Target, a DUF6566 family protein from Burkholderia gladioli (possibly one domain of it): MTMSLKTHVDEFEGCEITVKLTQFSHGGKWTVEVAVSQGERRFPPFVDRDHSYATEDEARNAGVQIGRNLIRGINGK

Starting binder, a nanobody: EVQLVESGGGVVQPGGSLRLSCAASGSTISGNVLAWYRQAPGKQRELVALILTSGIPLSADSVKGRFTISRVNAKDTVYLQMNSLRPEDTALYYCYMEREYRGKEEDYWGQGTLVTVSS

Modelled complex:
């Protein structure tokens, strides 16, 4: 079983969003894990194990949305 | 004028259930980011559950399997079903909506509804 892993990094409100995109099999669906950091502070990741996305772009967009909303909690706005 | 109003909070014993409601007025909720956050005393606000713009509902790992976000677009209402409640779930729970309106992203927060899990 060959797994593909991609990482997308984005920045929002002074925090870094790391979106890990995993494709379990070639040509298959994608899953996401989202981690947020603020400087050297790291926060527990948000892992969506139960949903898979048809394309890398859909997974990446989902990951960014998750990350931004995690940051909104951290920043308290 | 867009407003979000939460309800359904209260005092419940460990293992119990509550259903929070958030009624939106002045905007539809369809196609928007919808979320529930909570803030316990002395802690930062944290994301509990989220509906993506695609409509996919997600729960944070800390509440996965116990809390479920849902919506009824016709009522412009979002819900948080909270099962198997624990004392650490005690917090002020906030409804949140992000909408895109005429090319601008707008953030709306409710006032919060208090959930206390205590024996």
């Amino acid at each position: 079983m060959t797994m593909s892993l991609k990482t997308h990094v984005d920045e929002f409100e002074g925090c870094e969003i790391t979106v890990k995109l995993t494709q379990f099999s070639h040509g298959g669906k994608w899953t996401v894990e989202v981690a947020v950091s603020q400087g050297e502070r790291r926060f527990p990741p948000f892992v969506d194990r139960d949903h898979s996305y048809a394309t890398e772009d859909e997974a990446r967009n989902a990951g960014v949305q998750i990350g931004r909303n995690l940051i909104r909690g951290i920043n308290g706005k | 004028e867009v407003q979000l109003v939460e309800s359904g909070g209260g005092v419940v014993q460990p293992g119990g259930s509550l259903r929070l409601s958030c009624a939106a007025s002045g905007s539809t909720i369809s196609g928007n980011v919808l979320a529930w956050y909570r803030q316990a005393p002395g802690k930062q606000r944290e994301l509990v559950a989220l509906i993506l713009t695609s409509g996919i509902p997600l729960s944070a790992d800390s509440v996965k399997g116990r809390f479920t976000i849902s919506r009824v677009n016709a009522k412009d209402t979002v819900y948080l079903q909270m099962n198997s409640l624990r004392p650490e779930d005690t917090a002020l729970y906030y409804c949140y909506m992000e909408r895109e309106y005429r090319g601008k992203e707008e953030d709306y927060w409710g006032q919060g509804t208090l959930v206390t899990v205590s024996s």

The site centres on a target helix carrying A62, Q65, I66, R68, N69, L70 and R72, beside a loop carrying F46, D48, H51 and Y53. The binder's CDR2 covers that loop and the early part of the helix, while framework residues and CDR3 meet the helix farther along. Numbering is sequential along each chain and follows no antibody scheme.

All structures and effects on binding described here are computed, not measured in a laboratory. Each step mutates the current lead, the best design up to that point.

## Step 1: position 53

Good or bad for predicted binding: T53A?

Result: Bad, by a large margin. In the starting design, CDR2 residue T53 rests against target Q65 and hydrogen-bonds to it through both backbone and side chain. With alanine, the binder has no reliable placement on the target, which suggests that threonine's hydroxyl and shape help anchor CDR2. The starting design remains the current lead.

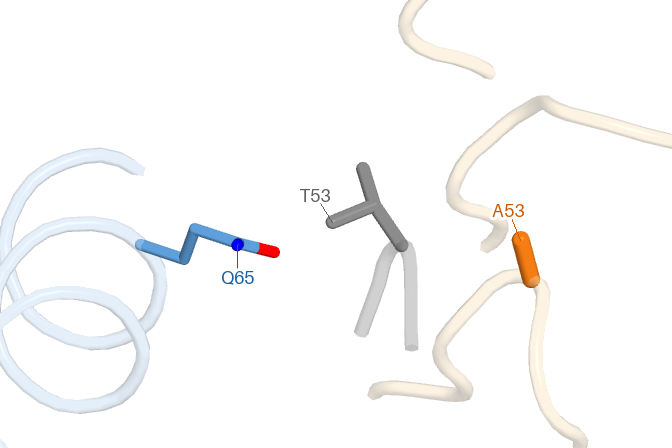
T53A near target Q65, with the variant laid onto the earlier pose, the old side chain gray, the new one orange and the target residue blue. Here and below, any dashes link polar atoms that lie close in one sampled model; only those that persist from model to model count as bonds in the text.

## Step 2: position 59

Does S59R sacrifice predicted binding strength?

Result: Yes, modelled strength drops. Binder S59 only grazes target F46, yet arginine here leaves the binding pose uncertain. So slight a contact does not explain the loss, though a long, charged side chain may be hard to fit beside the target loop. Serine stays.

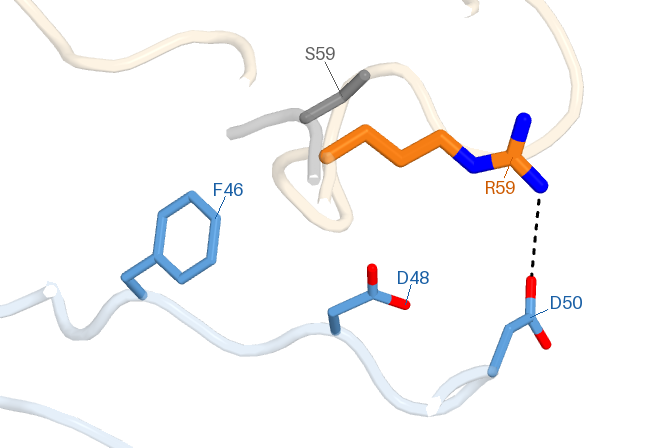
S59R with target F46, D48 and D50.

## Step 3: position 52

Can I order L52E without expecting to lose binding?

Result: No, binding is predicted to fall sharply. L52, in CDR2, lies against A62 and Q65 on the target helix, and the glutamate variant finds no convincing pose. The likely cost is burying a charge where a hydrophobic side chain sat, since neither target residue can balance it. The mutation is dropped.

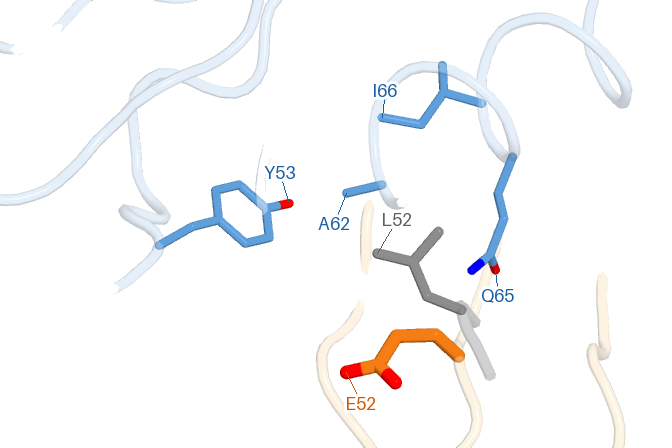
L52E laid onto the earlier pose, with target Y53, A62, Q65 and I66.

## Step 4: position 96

After Y96S, is the binder expected to attach to the target better than before?

Result: Yes, it is predicted to attach better. CDR3 residue Y96 leans on target R72 and hydrogen-bonds to it, and serine keeps a hydrogen bond without the bulky ring. Binder W109 now settles against R72, and binder D61 gains a salt bridge to target R49. On the other hand, binder E98 loses its salt bridge to R72, and binder D107 comes close to the like charge of target E13.

The smaller side chain may let its neighbours fit better around the arginine. Y96S is carried forward in the current lead.

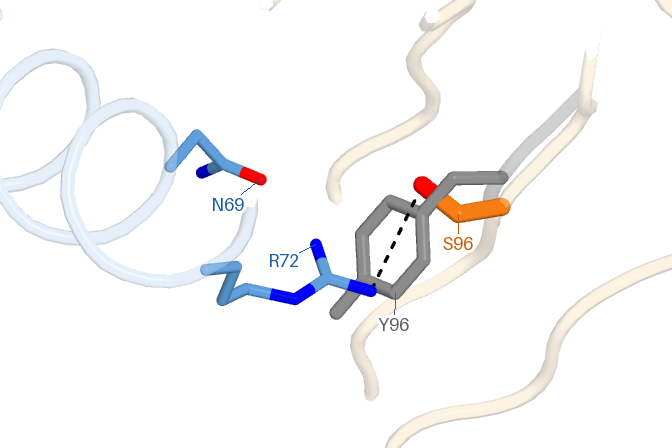
Y96S with target N69 and R72.

## Step 5: positions 52 and 59

Good or bad for modelled binding: L52I/S59N?

Result: Neither, as the prediction is about the same. Binder I52 touches target A62 and Q65 just as leucine does, and binder N59 only brushes target F46, V47 and D48. Framework L47 also picks up contact with F46. The pair seems tolerated because one position stays hydrophobic and the other fairly small and polar. The current lead is unchanged.

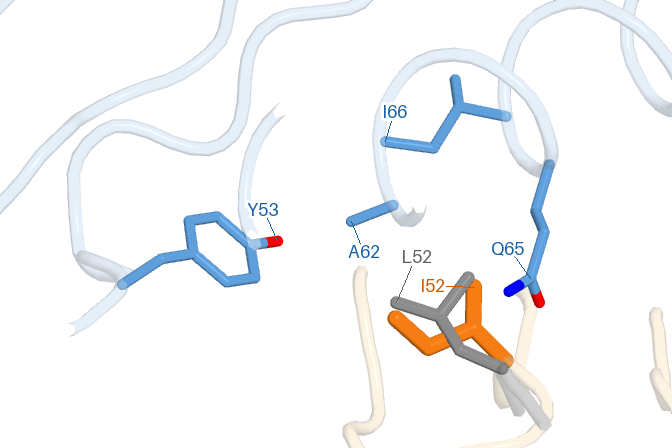
L52I with target Y53, A62, Q65 and I66.

## Step 6: position 56

Does I56L sacrifice computed binding strength?

Result: Yes, a great deal of predicted strength is lost. I56, in CDR2, sits against the target loop residues H51 and Y53, and with leucine the complex cannot be modelled with confidence. The two side chains match in size and are both hydrophobic, so the position of the branch may matter, either for the fit or for the shape of CDR2. Isoleucine stays.

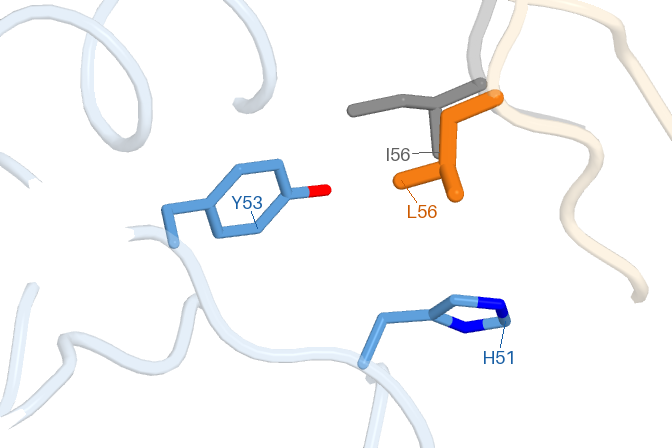
I56L with target H51 and Y53.

## Step 7: position 58

Can I order L58N without worrying about a predicted loss of binding?

Result: No, binding is expected to drop. In the current lead, binder L58 contacts target D48 and I66, spanning loop and helix. Asparagine touches target F46 and hydrogen-bonds to D48, but no longer reaches I66. Elsewhere, binder E98 gains a hydrogen bond to target N69, and binder D107 is no longer close to target E13. These gains apparently do not repay the lost hydrophobic contact, and leucine is kept.

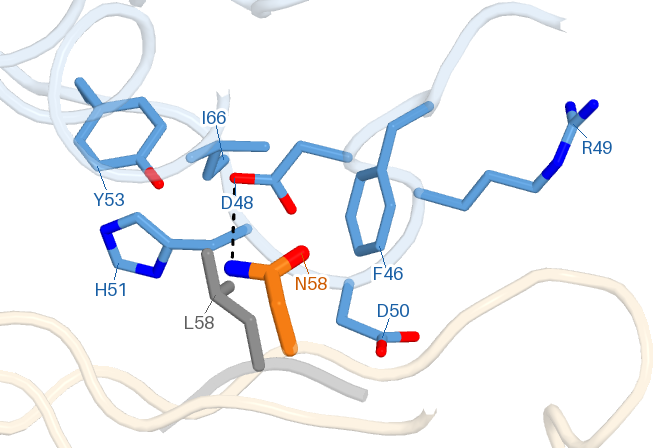
L58N among target residues including F46, D48 and I66.

## Step 8: positions 52 and 59

Could you say whether, after L52R/S59R, the modelled binder attaches better than before?

Result: No, it is predicted to attach far less well. Binder L52 normally meets target A62 and Q65, and binder S59 skims target F46, but the double mutant has no dependable pose. S59R is already unfavorable alone, as is a charge at position 52 in L52E. Both arginines may therefore contribute, though their shares cannot be separated. Neither is kept.

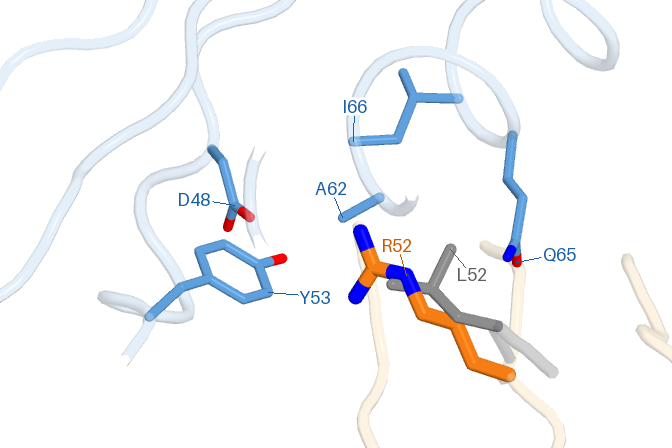
L52R laid onto the earlier pose, with target D48, Y53, A62, Q65 and I66.

## Step 9: position 107

Good or bad for predicted binding: D107N?

Result: Very bad, by the computation. CDR3 residue D107 lies against target R72 and forms a salt bridge with it, while sitting near the negatively charged target E13. Asparagine removes the charge behind both attraction and repulsion, and no trustworthy pose emerges. Without one, the contacts cannot show whether the lost charge or the new amide is responsible. The current lead stands.

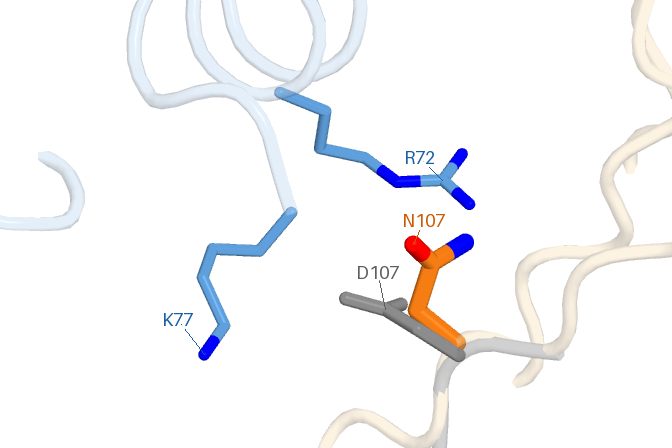
D107N laid onto the earlier pose, with target R72 and K77.

## Step 10: position 108

Does Y108V sacrifice modelled binding strength?

Result: No, predicted strength is roughly preserved. Binder Y108 makes only glancing contact with target R72, and valine has no consistent contact with the target. This side chain appears to contribute little to the interface. With nothing gained, the mutation is left behind.

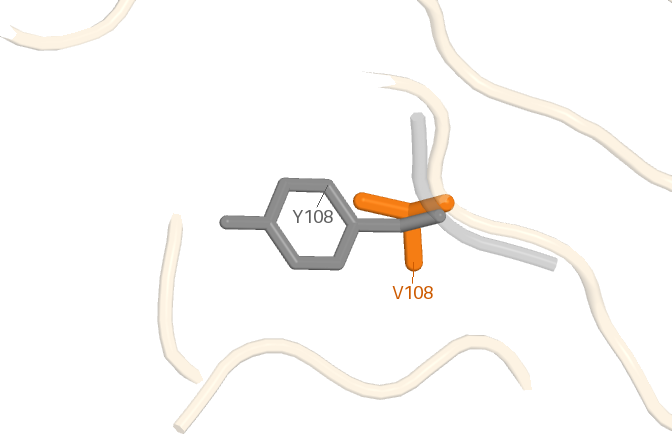
Y108V, with no target residue close enough to be drawn.

## Step 11: positions 52 and 107

Can I order L52I/D107V without expecting to lose binding?

Result: Yes, binding is predicted to improve. Binder I52 keeps the contacts with target A62 and Q65. Binder V107 still rests on target R72, giving up aspartate's salt bridge but also its unfavorable closeness to target E13. Binder E98 now lies against R72 and regains its own salt bridge there.

Valine may suit the hydrocarbon part of the arginine while E98 answers its charge, so an acid at 107 seems dispensable. The neutral outcome of L52I/S59N hints that D107V matters more, but neither mutation is tested alone. Both enter the current lead.

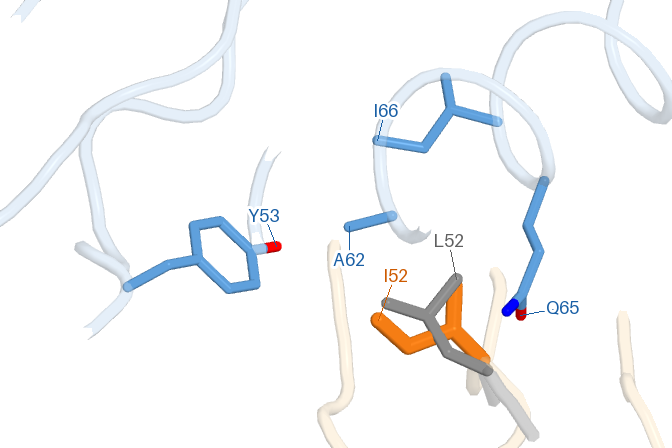
L52I beside target Y53, A62, Q65 and I66.

## Step 12: position 98

After E98W, is the binder expected to attach better than before?

Result: No, its computed attachment is much weaker. Binder E98 hydrogen-bonds to target N69 and both touches and forms a salt bridge with target R72. Tryptophan retains only the packing against R72. Losing the acid with nothing to replace it probably hurts on this positively charged face, and the large ring may add crowding. Glutamate stays.

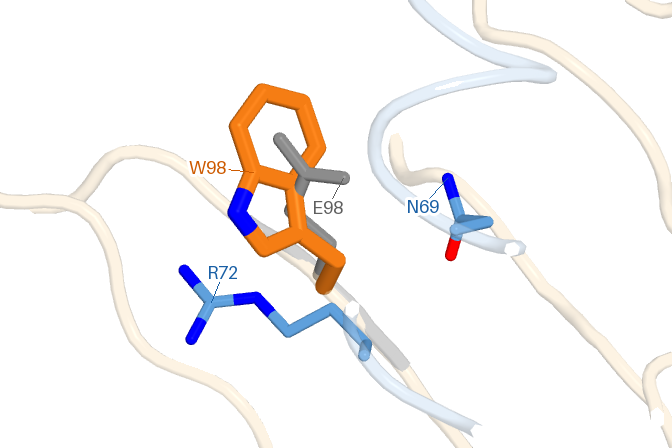
E98W with target N69 and R72.

## Step 13: position 50

Good or bad for computed binding: L50G?

Result: Bad, with a large predicted loss. Binder L50 makes a hydrophobic contact with target I66. With glycine, the binder adopts a different pose, in which position 50 just brushes target F24. Removing the side chain plausibly leaves a gap and loosens CDR2, undermining the original arrangement. The current lead keeps leucine.

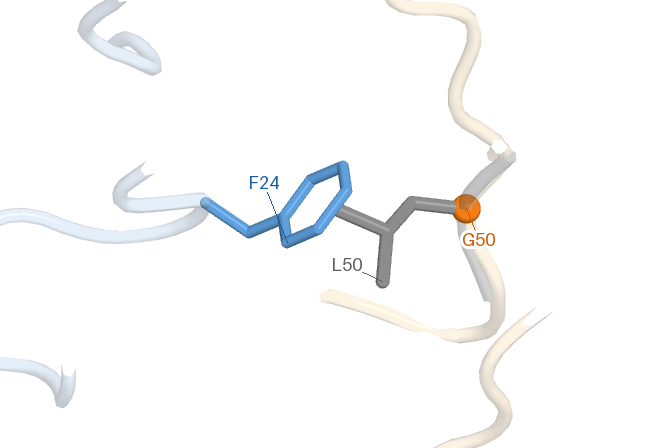
L50G with target F24, the old binder laid onto the new pose.

## Step 14: position 105

Does E105L sacrifice predicted binding strength?

Result: No, modelled strength improves. CDR3 residue E105 forms salt bridges with target R68 and R72. Leucine gives these up and lies against R68, while binder E98 adds a salt bridge to R68 alongside its bridge to R72. One well-placed acid may be enough for both arginines, leaving position 105 more useful for nonpolar packing. E105L joins the current lead.

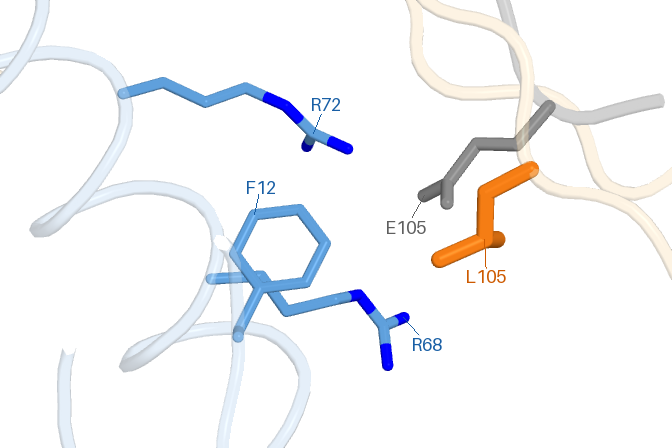
E105L with target F12, R68 and R72.

## Step 15: positions 56 and 96

Can I order I56L/S96F without worrying about a predicted loss of binding?

Result: No, binding is expected to weaken. Binder L56 meets target H51 and Y53 as isoleucine does. Binder S96 by now only grazes target N69, whereas phenylalanine presses on target R72. Meanwhile, binder V107 loses its contact with R72, and binder L58 loses target F46 and D48.

A ring at 96 may compete with V107 for the arginine, and L56 may shift CDR2. Since I56L is unfavorable alone in an earlier design, the loss cannot be pinned on S96F. Neither mutation is kept.

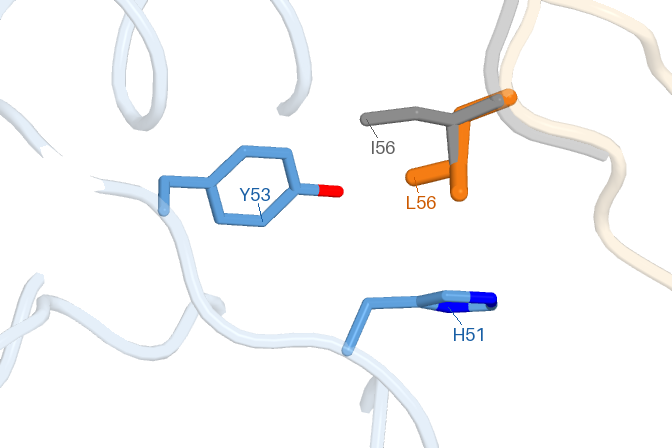
I56L beside target H51 and Y53.

## Step 16: positions 33 and 98

Could you say whether, after V33E/E98G, the modelled binder attaches better than before?

Result: No, it is predicted to attach about as before. Glycine at binder position 98 loses the salt bridges to target R68 and R72 and hardly reaches R72. In CDR1, E33 keeps valine's contact with target Q65, takes over those salt bridges and hydrogen-bonds to target N69. Framework Q44 trades packing against target I74 for a hydrogen bond to the backbone of target G73.

The mutations appear to offset each other, suggesting that the acid can reach the arginines from either position. The current lead is retained.

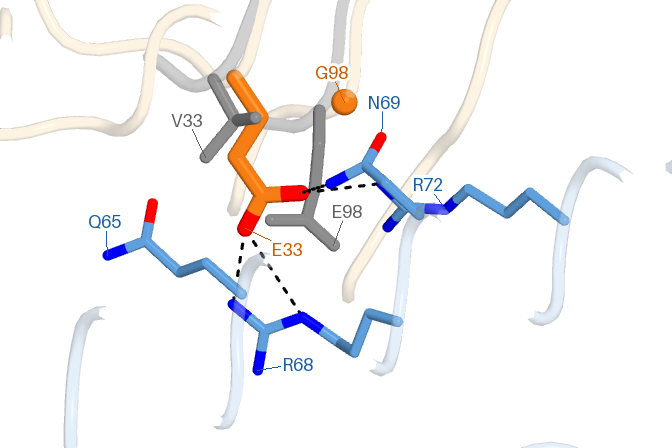
V33E/E98G with target Q65, R68, N69 and R72.

## The final design

The best design overall comes from step 14 and carries L52I/Y96S/E105L/D107V. It is predicted to bind far better than the start, and its interface is modelled with confidence.

Final sequence: EVQLVESGGGVVQPGGSLRLSCAASGSTISGNVLAWYRQAPGKQRELVALIITSGIPLSADSVKGRFTISRVNAKDTVYLQMNSLRPEDTALYYCSMEREYRGKLEVYWGQGTLVTVSS

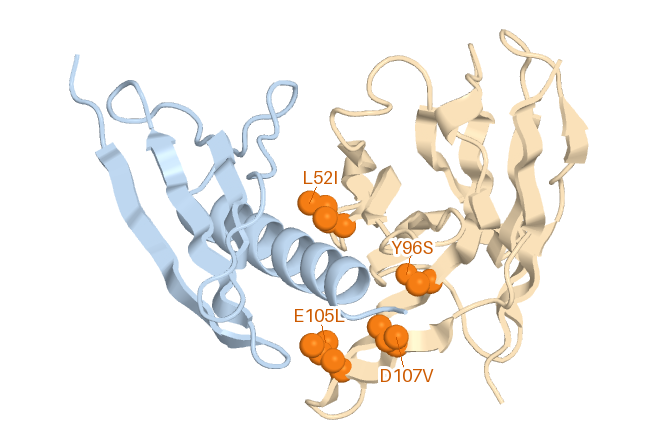
The whole final complex, with the target pale blue, the binder pale orange and the side chains that differ from the start as orange spheres.

## What does this target want from a binder?

In CDR2, the predictions favor a hydrophobic surface with a polar anchor: L50 on target I66, isoleucine or leucine at 52 on target A62 and Q65, I56 on target H51 and Y53, L58 between the target's loop and helix, and T53 hydrogen-bonded to target Q65. Framework Y37, Q44, R45, L47 and W109 hold the far end of the helix, although no step tests them.

Around target R68 and R72, the predictions favor one acid among nonpolar neighbours. Binder E98 supplies the charge, or E33 when paired with G98, while L105 and V107 lie against the arginines and serine keeps position 96 small. Binder position 108 tolerates valine.

They argue against a charge at binder position 52, arginine at 59, alanine at 53, glycine at 50, asparagine at 58 or 107, tryptophan in place of the acid at 98, and probably an aromatic ring at 96. Even the conservative swap of isoleucine for leucine at 56 is best avoided.